Biochemist: A phenylalanine sits in a loop of our target, nudC domain-containing protein 2-like from Homosclerophorida, with an 84-residue minibinder modelled against it.

The target: MTHFDEKAGIVQATTPWGSWSQTMDEIVIEVNVEDGTRGRDVTCDIKPSQITLNVKGKTILKGELFRTVIADDSVWTIEDQRLVRLTLVKSSRHVKTCWEALLKDQYALDAITLQNMQKKMALEKYQRQHPGFDFSGADVTGNYVDGGAPDDY

The starting binder: SIAEEKAILRKEYEAAKEKIEELIERFKEKGFAEEFVEEVEDDLLAFLTAVEIMLGTNTPISEIKYALKLGEELFEKLEEIENQ

Computed backbone of the complex, before any changes:
């Protein structure tokens, strides 16, 4: 079941350790960690098709990535000593190469979340091609039925 | 009504989609480079997705019409390339 985030323009997939999301260019992984966690407590190995993340000796995330990333441009940080954020730079930046899961065998998106991520990525691409166009009325996460908003315009 | 106007625009969207899909097949039949065809397909996916979202949300009718006009302009540009 997709968990919808109230933050505008961000579609996130919830996991036991936090969440992940994607844009046209990046995969963002956010891991909740024990308060006071420092960089020395984190071991993160990002390879083009493989990722391993350990925090305080515990493996949080390990496996083959769903699609490839540019490891040299990918980074991780620790935020507010409570959040480890990984930013993976996608090798392929097309709507059709949207990640359907975080790893090949784990953290697959449900159909609604995948559709919402694909829609957001398509809007990003379309807006880049047509920068004067205003998407302010579009809400990819707030309306799940076919008709859109009530007809009170 | 807005619902009636959106129904009309959905028909225009479906017609544009069909024309664009046929054009892509012609590019493939004429042997255009695979990379070019893939970029055209991705651009068209972005266009189709954007309009479908607008039709399914509270997007103003004028913005949906403008988006469809942009799609028509994309189609015309692609036809010019096909006719070289």
């Amino acid at each position: 079941m997709t968990h919808f985030d109230e933050k505008a323009g961000i579609v996130q997939a919830t996991t036991p350790w936090g969440s992940w999301s994607q844009t046209m260019d990046e995969i963002v992984i956010e891991v909740n960690v024990e308060d006071g966690t420092r960089g020395r407590d984190v071991t993160c190995d990002i390879k083009p098709s493989q990722i391993t993340l350990n925090v305080k000796g515990k493996t949080i995330l390990k496996g083959e990535l769903f699609r490839t990333v540019i490891a040299d441009d990918s980074v991780w940080t620790i935020e507010d000593q409570r959040l480890v954020r990984l930013t993976l730079v996608k090798s392929s930046r097309h709507v059709k190469t949207c990640w359907e899961a975080l790893l090949k065998d784990q953290y697959a998106l449900d159909a609604i979340t995948l559709q919402n991520m694909q829609k957001k990525m398509a809007l990003e691409k379309y807006q880049r091609q047509h920068p004067g166009f205003d998407f302010s009325g579009a809400d990819v996460t707030g309306n799940y039925v076919d008709g859109g908003a009530p007809d009170d315009y | 009504s807005i619902a009636e106007e959106k129904a009309i625009l959905r028909k225009e969207y479906e017609a544009a989609k069909e024309k664009i899909e046929e054009l892509i097949e012609r590019f493939k039949e004429k042997g255009f480079a695979e990379e070019f065809v893939e970029e055209v397909e991705d651009d068209l996916l972005a266009f189709l997705t954007a309009v479908e979202i607008m039709l399914g949300t509270n997007t103003p009718i004028s913005e949906i019409k403008y988006a469809l006009k942009l799609g028509e302009e994309l189609f015309e540009k692609l036809e010019e390339i096909e006719n070289q």

Structural biologist: That is target Phe133. The binder's second helix runs along the target helix bearing Lys125 and Tyr126, while its third meets the Phe133 loop. All structures and binding effects here are computed, not measured. Each mutant is compared with the reference, the best design so far, and edits always refer to the binder.

Biochemist: Ala50, in the second helix, rests against target Tyr126 and Phe135. What would you predict for p.Ala50Tyr?

Structural biologist: A decline in predicted binding, with no reliable placement on the target. Those aromatic neighbours probably leave too little room for another ring.

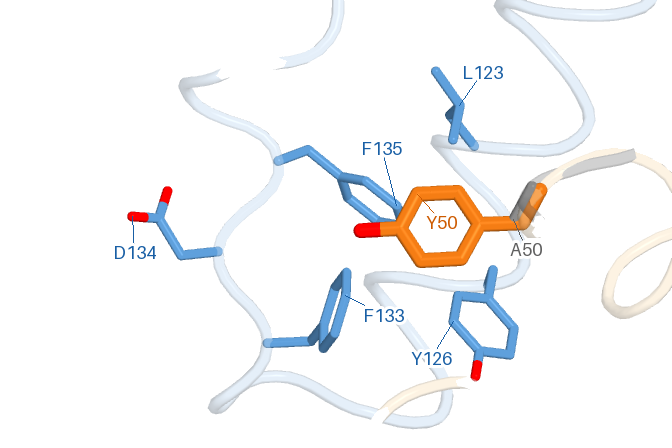
The p.Ala50Tyr edit overlaid on the reference pose near target Tyr126 and Phe135, with the old side chain gray, the new one orange and target residues blue. Throughout, dashed lines are the polar contacts of just the one model drawn; the text counts only contacts that most of the models share.

Biochemist: Asp43, on the same helix, forms a salt bridge with target Lys125 and a hydrogen bond with Gln129. True or false: p.Asp43Arg boosts predicted affinity.

Structural biologist: False; it goes down, and the binding mode becomes uncertain. Reversing the charge likely turns attraction to Lys125 into repulsion.

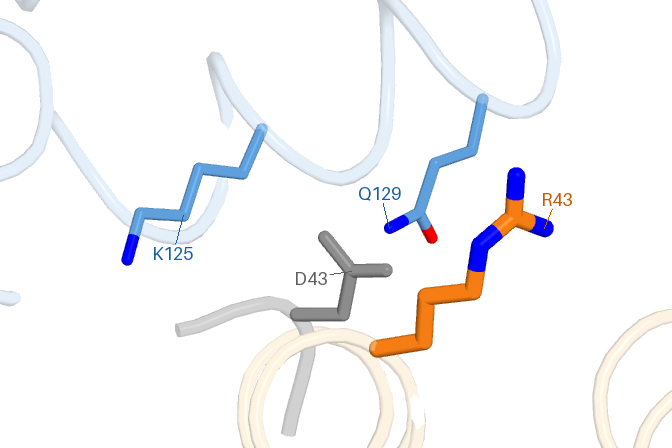
The p.Asp43Arg edit beside target Lys125 and Gln129.

Biochemist: Also in that helix, Ala46 lies against target Ala122 and Lys125, and Gly56 grazes target Asn143. My colleague expects p.Ala46Glu/p.Gly56Lys to bind more poorly. Do you agree?

Structural biologist: The prediction sides with your colleague, and no convincing complex emerges. Glutamate might pair with Lys125, but partly burying its charge could cost more. Either edit could be responsible.

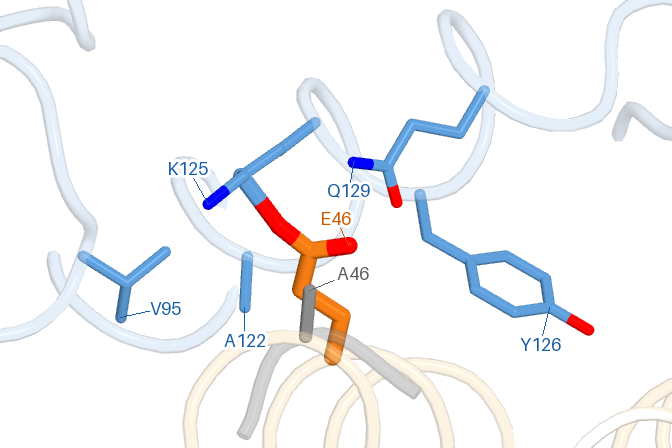
The p.Ala46Glu edit near target Ala122, Lys125 and Tyr126.

Biochemist: Take both alanines facing target Ala122, Lys125, Tyr126 and Phe135. Which is predicted to bind more tightly, p.Ala46Leu/p.Ala50Met or the reference?

Structural biologist: The reference; the mutant has no dependable pose. Both replacements are hydrophobic, so I suspect their bulk holds the helices apart.

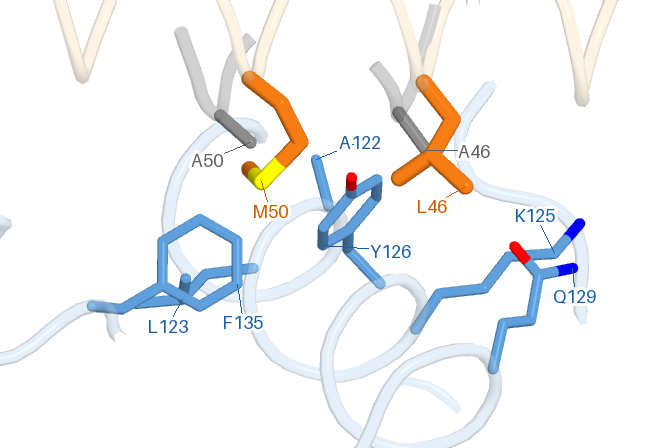
The p.Ala46Leu/p.Ala50Met edits near target Ala122, Tyr126 and Phe135.

Biochemist: Thr49, a turn beyond Ala46, contacts target Lys119 and shares Ala122 with it. What do you anticipate for p.Ala46Asp/p.Thr49Leu?

Structural biologist: Weaker predicted binding, without a trustworthy arrangement. Aspartate may be hard to bury, or leucine may crowd Ala122; the pair cannot tell us which.

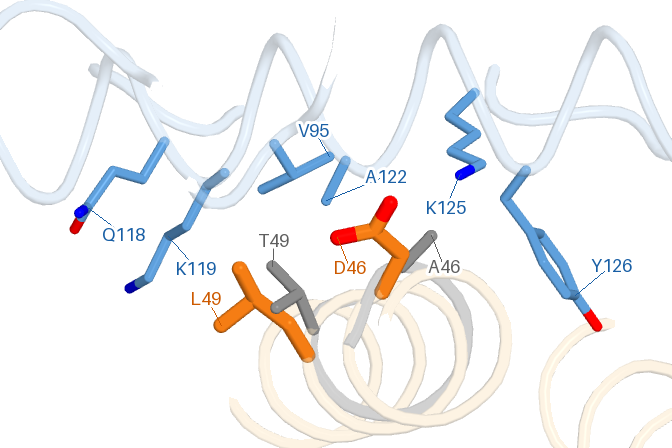
The p.Ala46Asp/p.Thr49Leu edits overlaid on the reference pose near target Lys119, Ala122 and Lys125.

Biochemist: Thr59, in a binder loop, only brushes target Gly137 and Ala138. True or false: p.Thr59Val raises computed affinity.

Structural biologist: False; it stays about level. Valine settles against Ala138, but Ala50 loses target Phe135, and Ala67 loses its backbone hydrogen bond to target Tyr126. These changes may offset one another.

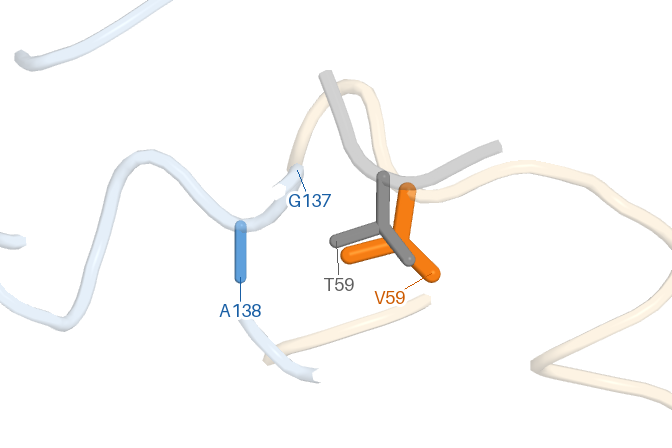
The p.Thr59Val edit beside target Gly137 and Ala138.

Biochemist: Back to Ala46, against target Ala122 and Lys125. Is my colleague right to expect weaker binding from p.Ala46Tyr alone?

Structural biologist: Yes, the prediction is weaker, and the docking is unresolved. This time position 46 is isolated, and a large ring probably cannot fit between the helices.

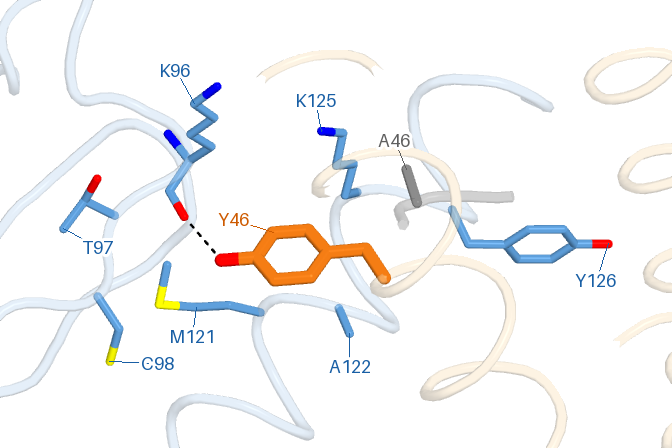
The p.Ala46Tyr edit near target Ala122, Lys125 and Tyr126.

Biochemist: Glu38, in the second helix, makes only glancing contact with target Lys96. Which has the better predicted affinity, p.Glu38Arg or the reference?

Structural biologist: Neither; they look equivalent. Arginine leans on target His94 and Leu70 gains target Phe133, while Ala46, Ile53 and Ala67 give up contacts. This rim position probably has enough solvent around it to tolerate either charge.

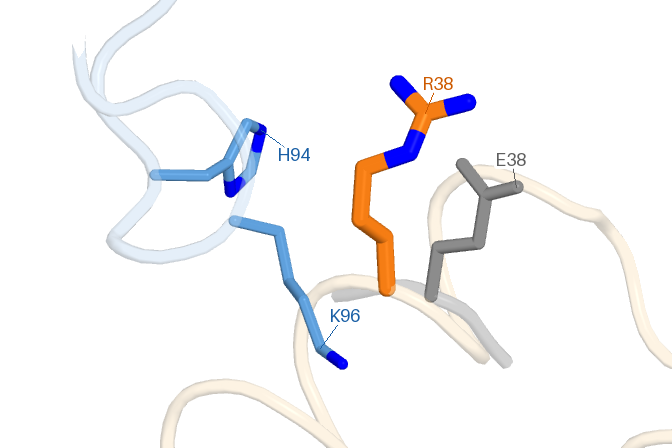
The p.Glu38Arg edit beside target His94 and Lys96.

Biochemist: Leu45, further along, skims target Lys96 and Ala122. What would you predict for p.Leu45Gly?

Structural biologist: Essentially no change in computed binding. Glycine makes no lasting target contact, suggesting the leucine contributes little here. The reference remains the starting design.

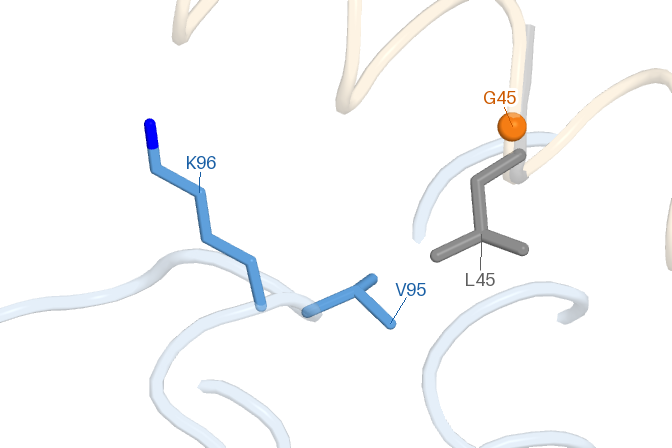
The p.Leu45Gly edit near target Val95 and Lys96.

Biochemist: Thr49 sits against target Lys119 and Ala122, while the binder's loop residue Thr57 lightly meets target Ala138, Asp139 and Asn143. True or false: p.Thr49Asp/p.Thr57His improves predicted affinity.

Structural biologist: False; it falls, and no clear pose forms. Aspartate lacks threonine's methyl group and could put charge into a largely nonpolar contact, though the histidine may also contribute.

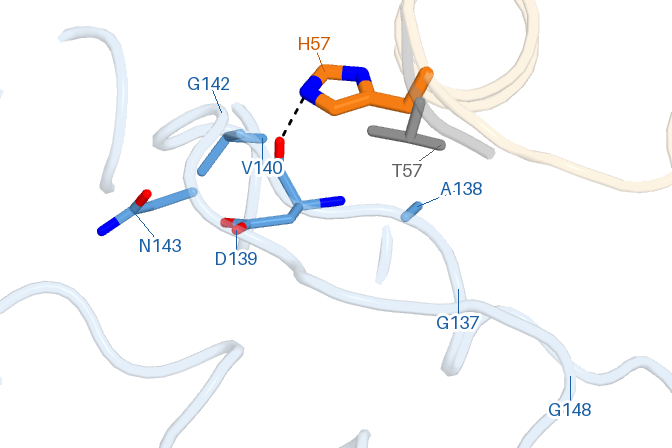
The p.Thr57His edit near target Ala138, Asp139 and Asn143.

Biochemist: Ala50 faces target Tyr126 and Phe135, and Leu70, in the third helix, touches target His130. Would p.Ala50Phe/p.Leu70Ala bind more poorly, as my colleague expects?

Structural biologist: Yes, by prediction, and its placement is unreliable. Phenylalanine may crowd the site as tyrosine seems to, but shortening Leu70 could also cost packing.

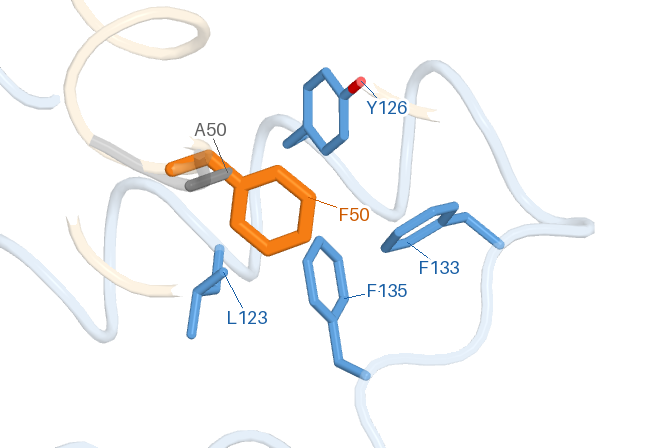
The p.Ala50Phe edit overlaid on the reference pose near target Tyr126, Phe133 and Phe135.

Biochemist: Glu63, in the third helix, lies on target Phe133, close to target Asp134. Which is predicted to bind more tightly, p.Glu63Met or the reference?

Structural biologist: The mutant, by a wide margin, so it becomes the reference. Methionine keeps the Phe133 contact, and Leu70 now reaches that ring too. Asp42 gains a hydrogen bond to target His94 but loses its salt bridge to Lys125, and Ala46 and Ile53 shed contacts. The likely benefit is replacing a negative charge beside Asp134 with a flexible, nonpolar chain that suits an aromatic face.

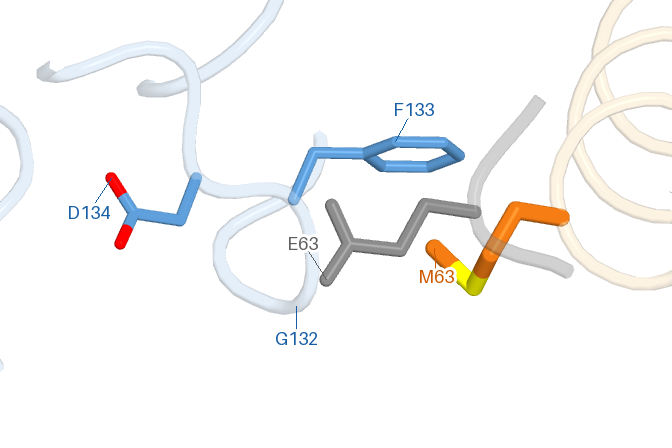
The p.Glu63Met edit beside target Phe133 and Asp134.

Biochemist: With Met63 carried forward, Ala67, a turn away, also touches target Phe133. What do you anticipate for p.Ala67Met?

Structural biologist: A steep decline in predicted binding, with no credible complex. Position 67 probably sits too close to the ring to accommodate a long side chain.

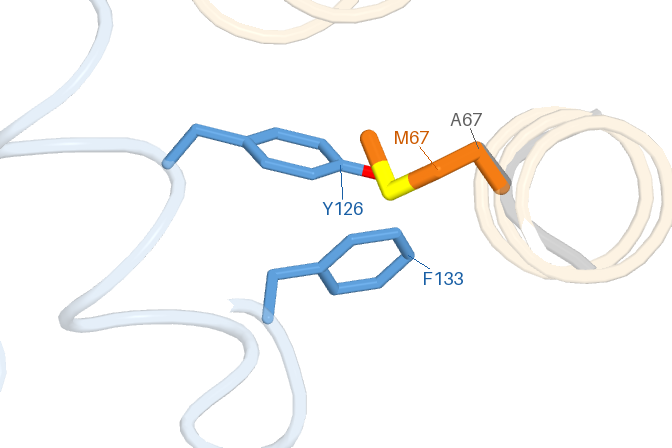
The p.Ala67Met edit overlaid on the reference pose near target Tyr126 and Phe133.

Biochemist: Thr49 now contacts target Lys119, Ala122 and Leu123, and Met54, on the same helix, lies against target Phe133 and Phe135. True or false: p.Thr49Leu/p.Met54Glu boosts modelled affinity.

Structural biologist: False; it drops sharply, leaving the pose undefined. A carboxylate is a poor partner for two phenylalanines. However, Leu49 also features in an earlier weaker prediction, so I cannot blame glutamate alone.

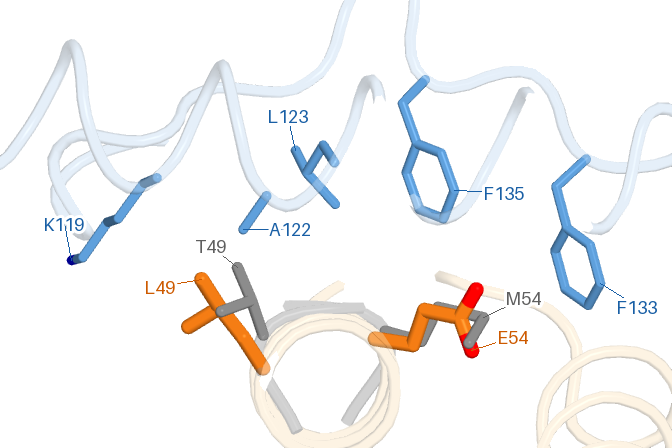
The p.Thr49Leu/p.Met54Glu edits overlaid on the reference pose near target Ala122, Leu123, Phe133 and Phe135.

Biochemist: Ala50 still meets target Tyr126 and Phe135. My colleague expects p.Ala50Met, without a partner edit, to weaken binding. Your opinion?

Structural biologist: Your colleague matches the prediction: it is much weaker. Methionine keeps both contacts and adds target Leu123, but the binder shifts. Some contacts return elsewhere, while Ala46 leaves target Tyr126, Ala67 leaves Phe133, and Asp42 loses its hydrogen bond to His94. Extra bulk here seems to displace the binder from a better fit.

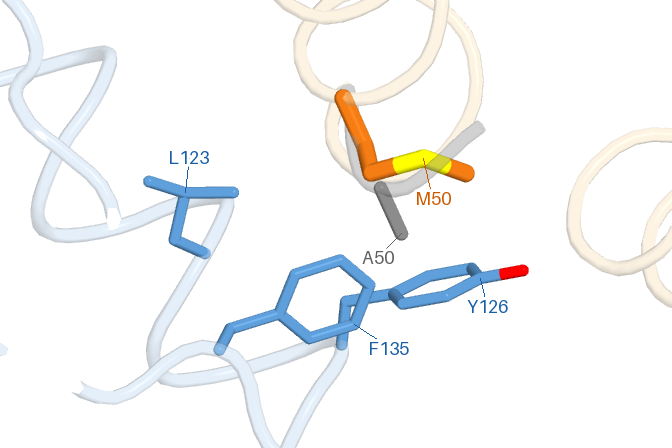
The p.Ala50Met edit beside target Leu123, Tyr126 and Phe135.

Biochemist: Asp42, in the second helix, nestles against target His94, Val95 and Lys125, hydrogen bonding to His94 and the Val95 backbone. Which does the prediction favor, p.Asp42Lys or the reference?

Structural biologist: The reference, by far; the mutant finds no convincing pose. Lysine cannot accept hydrogen bonds as a carboxylate does, and it probably repels target Lys96 and Lys125.

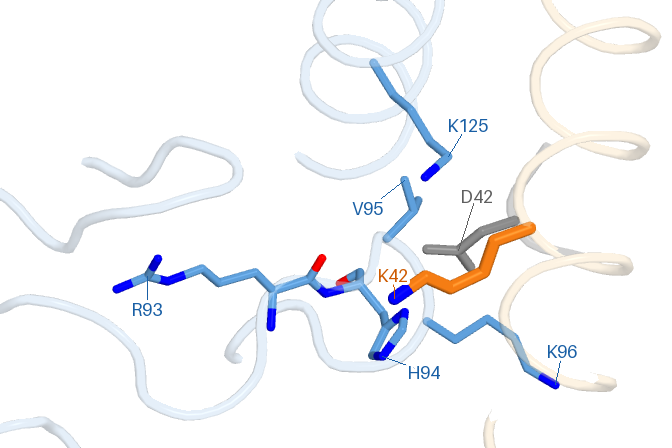
The p.Asp42Lys edit overlaid on the reference pose near target His94, Val95, Lys96 and Lys125.

Biochemist: Ala46 currently touches target Lys125 and Tyr126, while Leu48, on the same helix, has no consistent target contact. What would you predict for p.Ala46Val/p.Leu48Ala?

Structural biologist: An improvement in computed binding, making this the reference. Valine keeps both contacts and adds target Ala122, while Ala48 stays off the interface. Asp42 trades packing against Lys125 for a salt bridge, and Leu45 meets target Lys96. Compact valine plausibly fills space that longer or charged residues fit poorly, although neither edit is isolated.

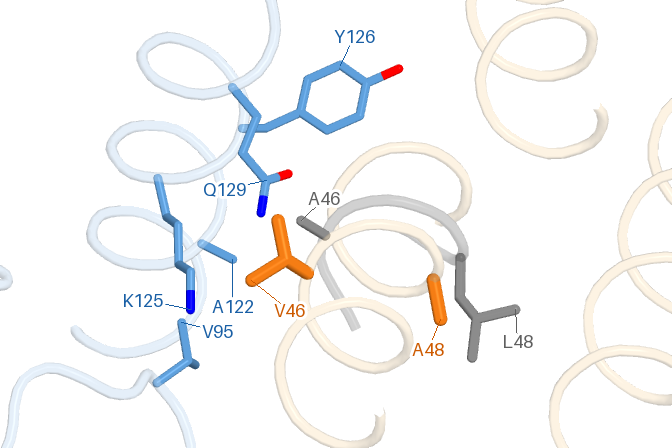
The p.Ala46Val/p.Leu48Ala edits, shown with target Ala122, Lys125 and Tyr126.

Biochemist: In this reference, Asp42 touches target His94, hydrogen bonds to the Val95 and Lys96 backbone, and pairs with Lys125. Ile53, further along the helix, contacts target Lys119 and Leu123. True or false: p.Asp42Glu/p.Ile53Tyr increases predicted affinity.

Structural biologist: True, it goes up, and both edits are carried forward. The binder shifts, and Leu45 leaves Lys96. Glutamate preserves aspartate's interactions and adds packing against Val95 and Lys125. Tyrosine gives up Lys119, keeps Leu123, and reaches target Phe135 and Ala138. A longer acid and a broader nonpolar surface could each help; their shares are unknown.

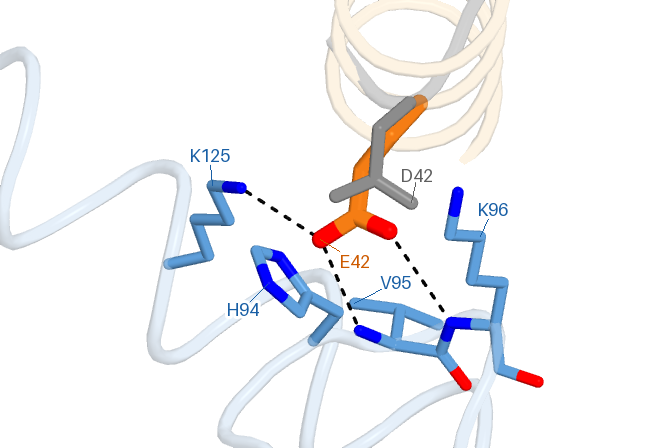
The p.Asp42Glu edit beside target His94, Val95, Lys96 and Lys125.

Biochemist: Glu42 now links the target's His94 loop to Lys125, and Met63 lies on target Phe133. Is my colleague right to expect p.Glu42Ala/p.Met63Leu to bind more poorly?

Structural biologist: Yes, predicted binding weakens. Alanine touches only target Lys96, without the backbone hydrogen bonds or salt bridge, while leucine retains Phe133. Glu39 gains a hydrogen bond to target His94, and Val46 replaces Leu45 against Val95. Losing the carboxylate is the likelier cause, though leucine may contribute.

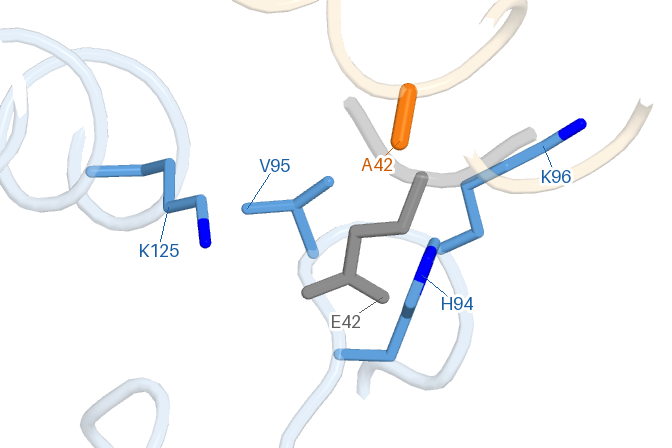
The p.Glu42Ala edit beside target His94, Val95, Lys96 and Lys125.

Biochemist: Which design comes out best overall?

Structural biologist: The one carrying p.Asp42Glu/p.Ala46Val/p.Leu48Ala/p.Ile53Tyr/p.Glu63Met. It is predicted to bind far better than the start, with a confidently modelled interface.

Its sequence: SIAEEKAILRKEYEAAKEKIEELIERFKEKGFAEEFVEEVEEDLLVFATAVEYMLGTNTPISMIKYALKLGEELFEKLEEIENQ

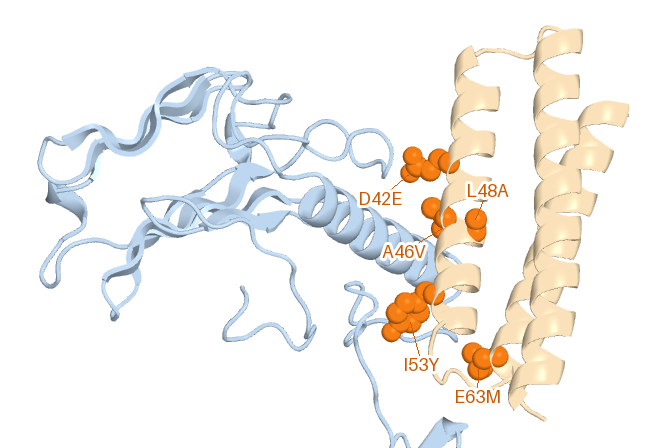
The final complex, with the target pale blue, the binder pale orange and side chains differing from the start as orange spheres.

Biochemist: So what does this target want from a binder?

Structural biologist: The predictions favor acidic residues at one end of the interface and closely fitted nonpolar ones across the rest. An acid at binder position 42 engages target Lys125 and the backbone of Val95 and Lys96, while Asp43 hydrogen bonds to target Gln129. Positive charge at either position is disfavored.

In the middle, they favor small side chains: valine or alanine at 46 against the target helix, threonine at 49 beside target Ala122, and alanine at 50 and 67 against the target's aromatic rings. Tyr53 fits over target Leu123, Phe135 and Ala138, though its evidence, like that for Val46 and Thr49, comes from paired edits.

Around target Phe133, the preferred design places Met54, Met63, Tyr66 and Leu70, with methionine at 63 the clearest single predicted gain. Binder positions 38, 45 and 59 appear tolerant of the edits tried. The predictions argue against an acid beside target Asp134, a large ring at 46, and added bulk at 50 or 67, even when it makes a new contact.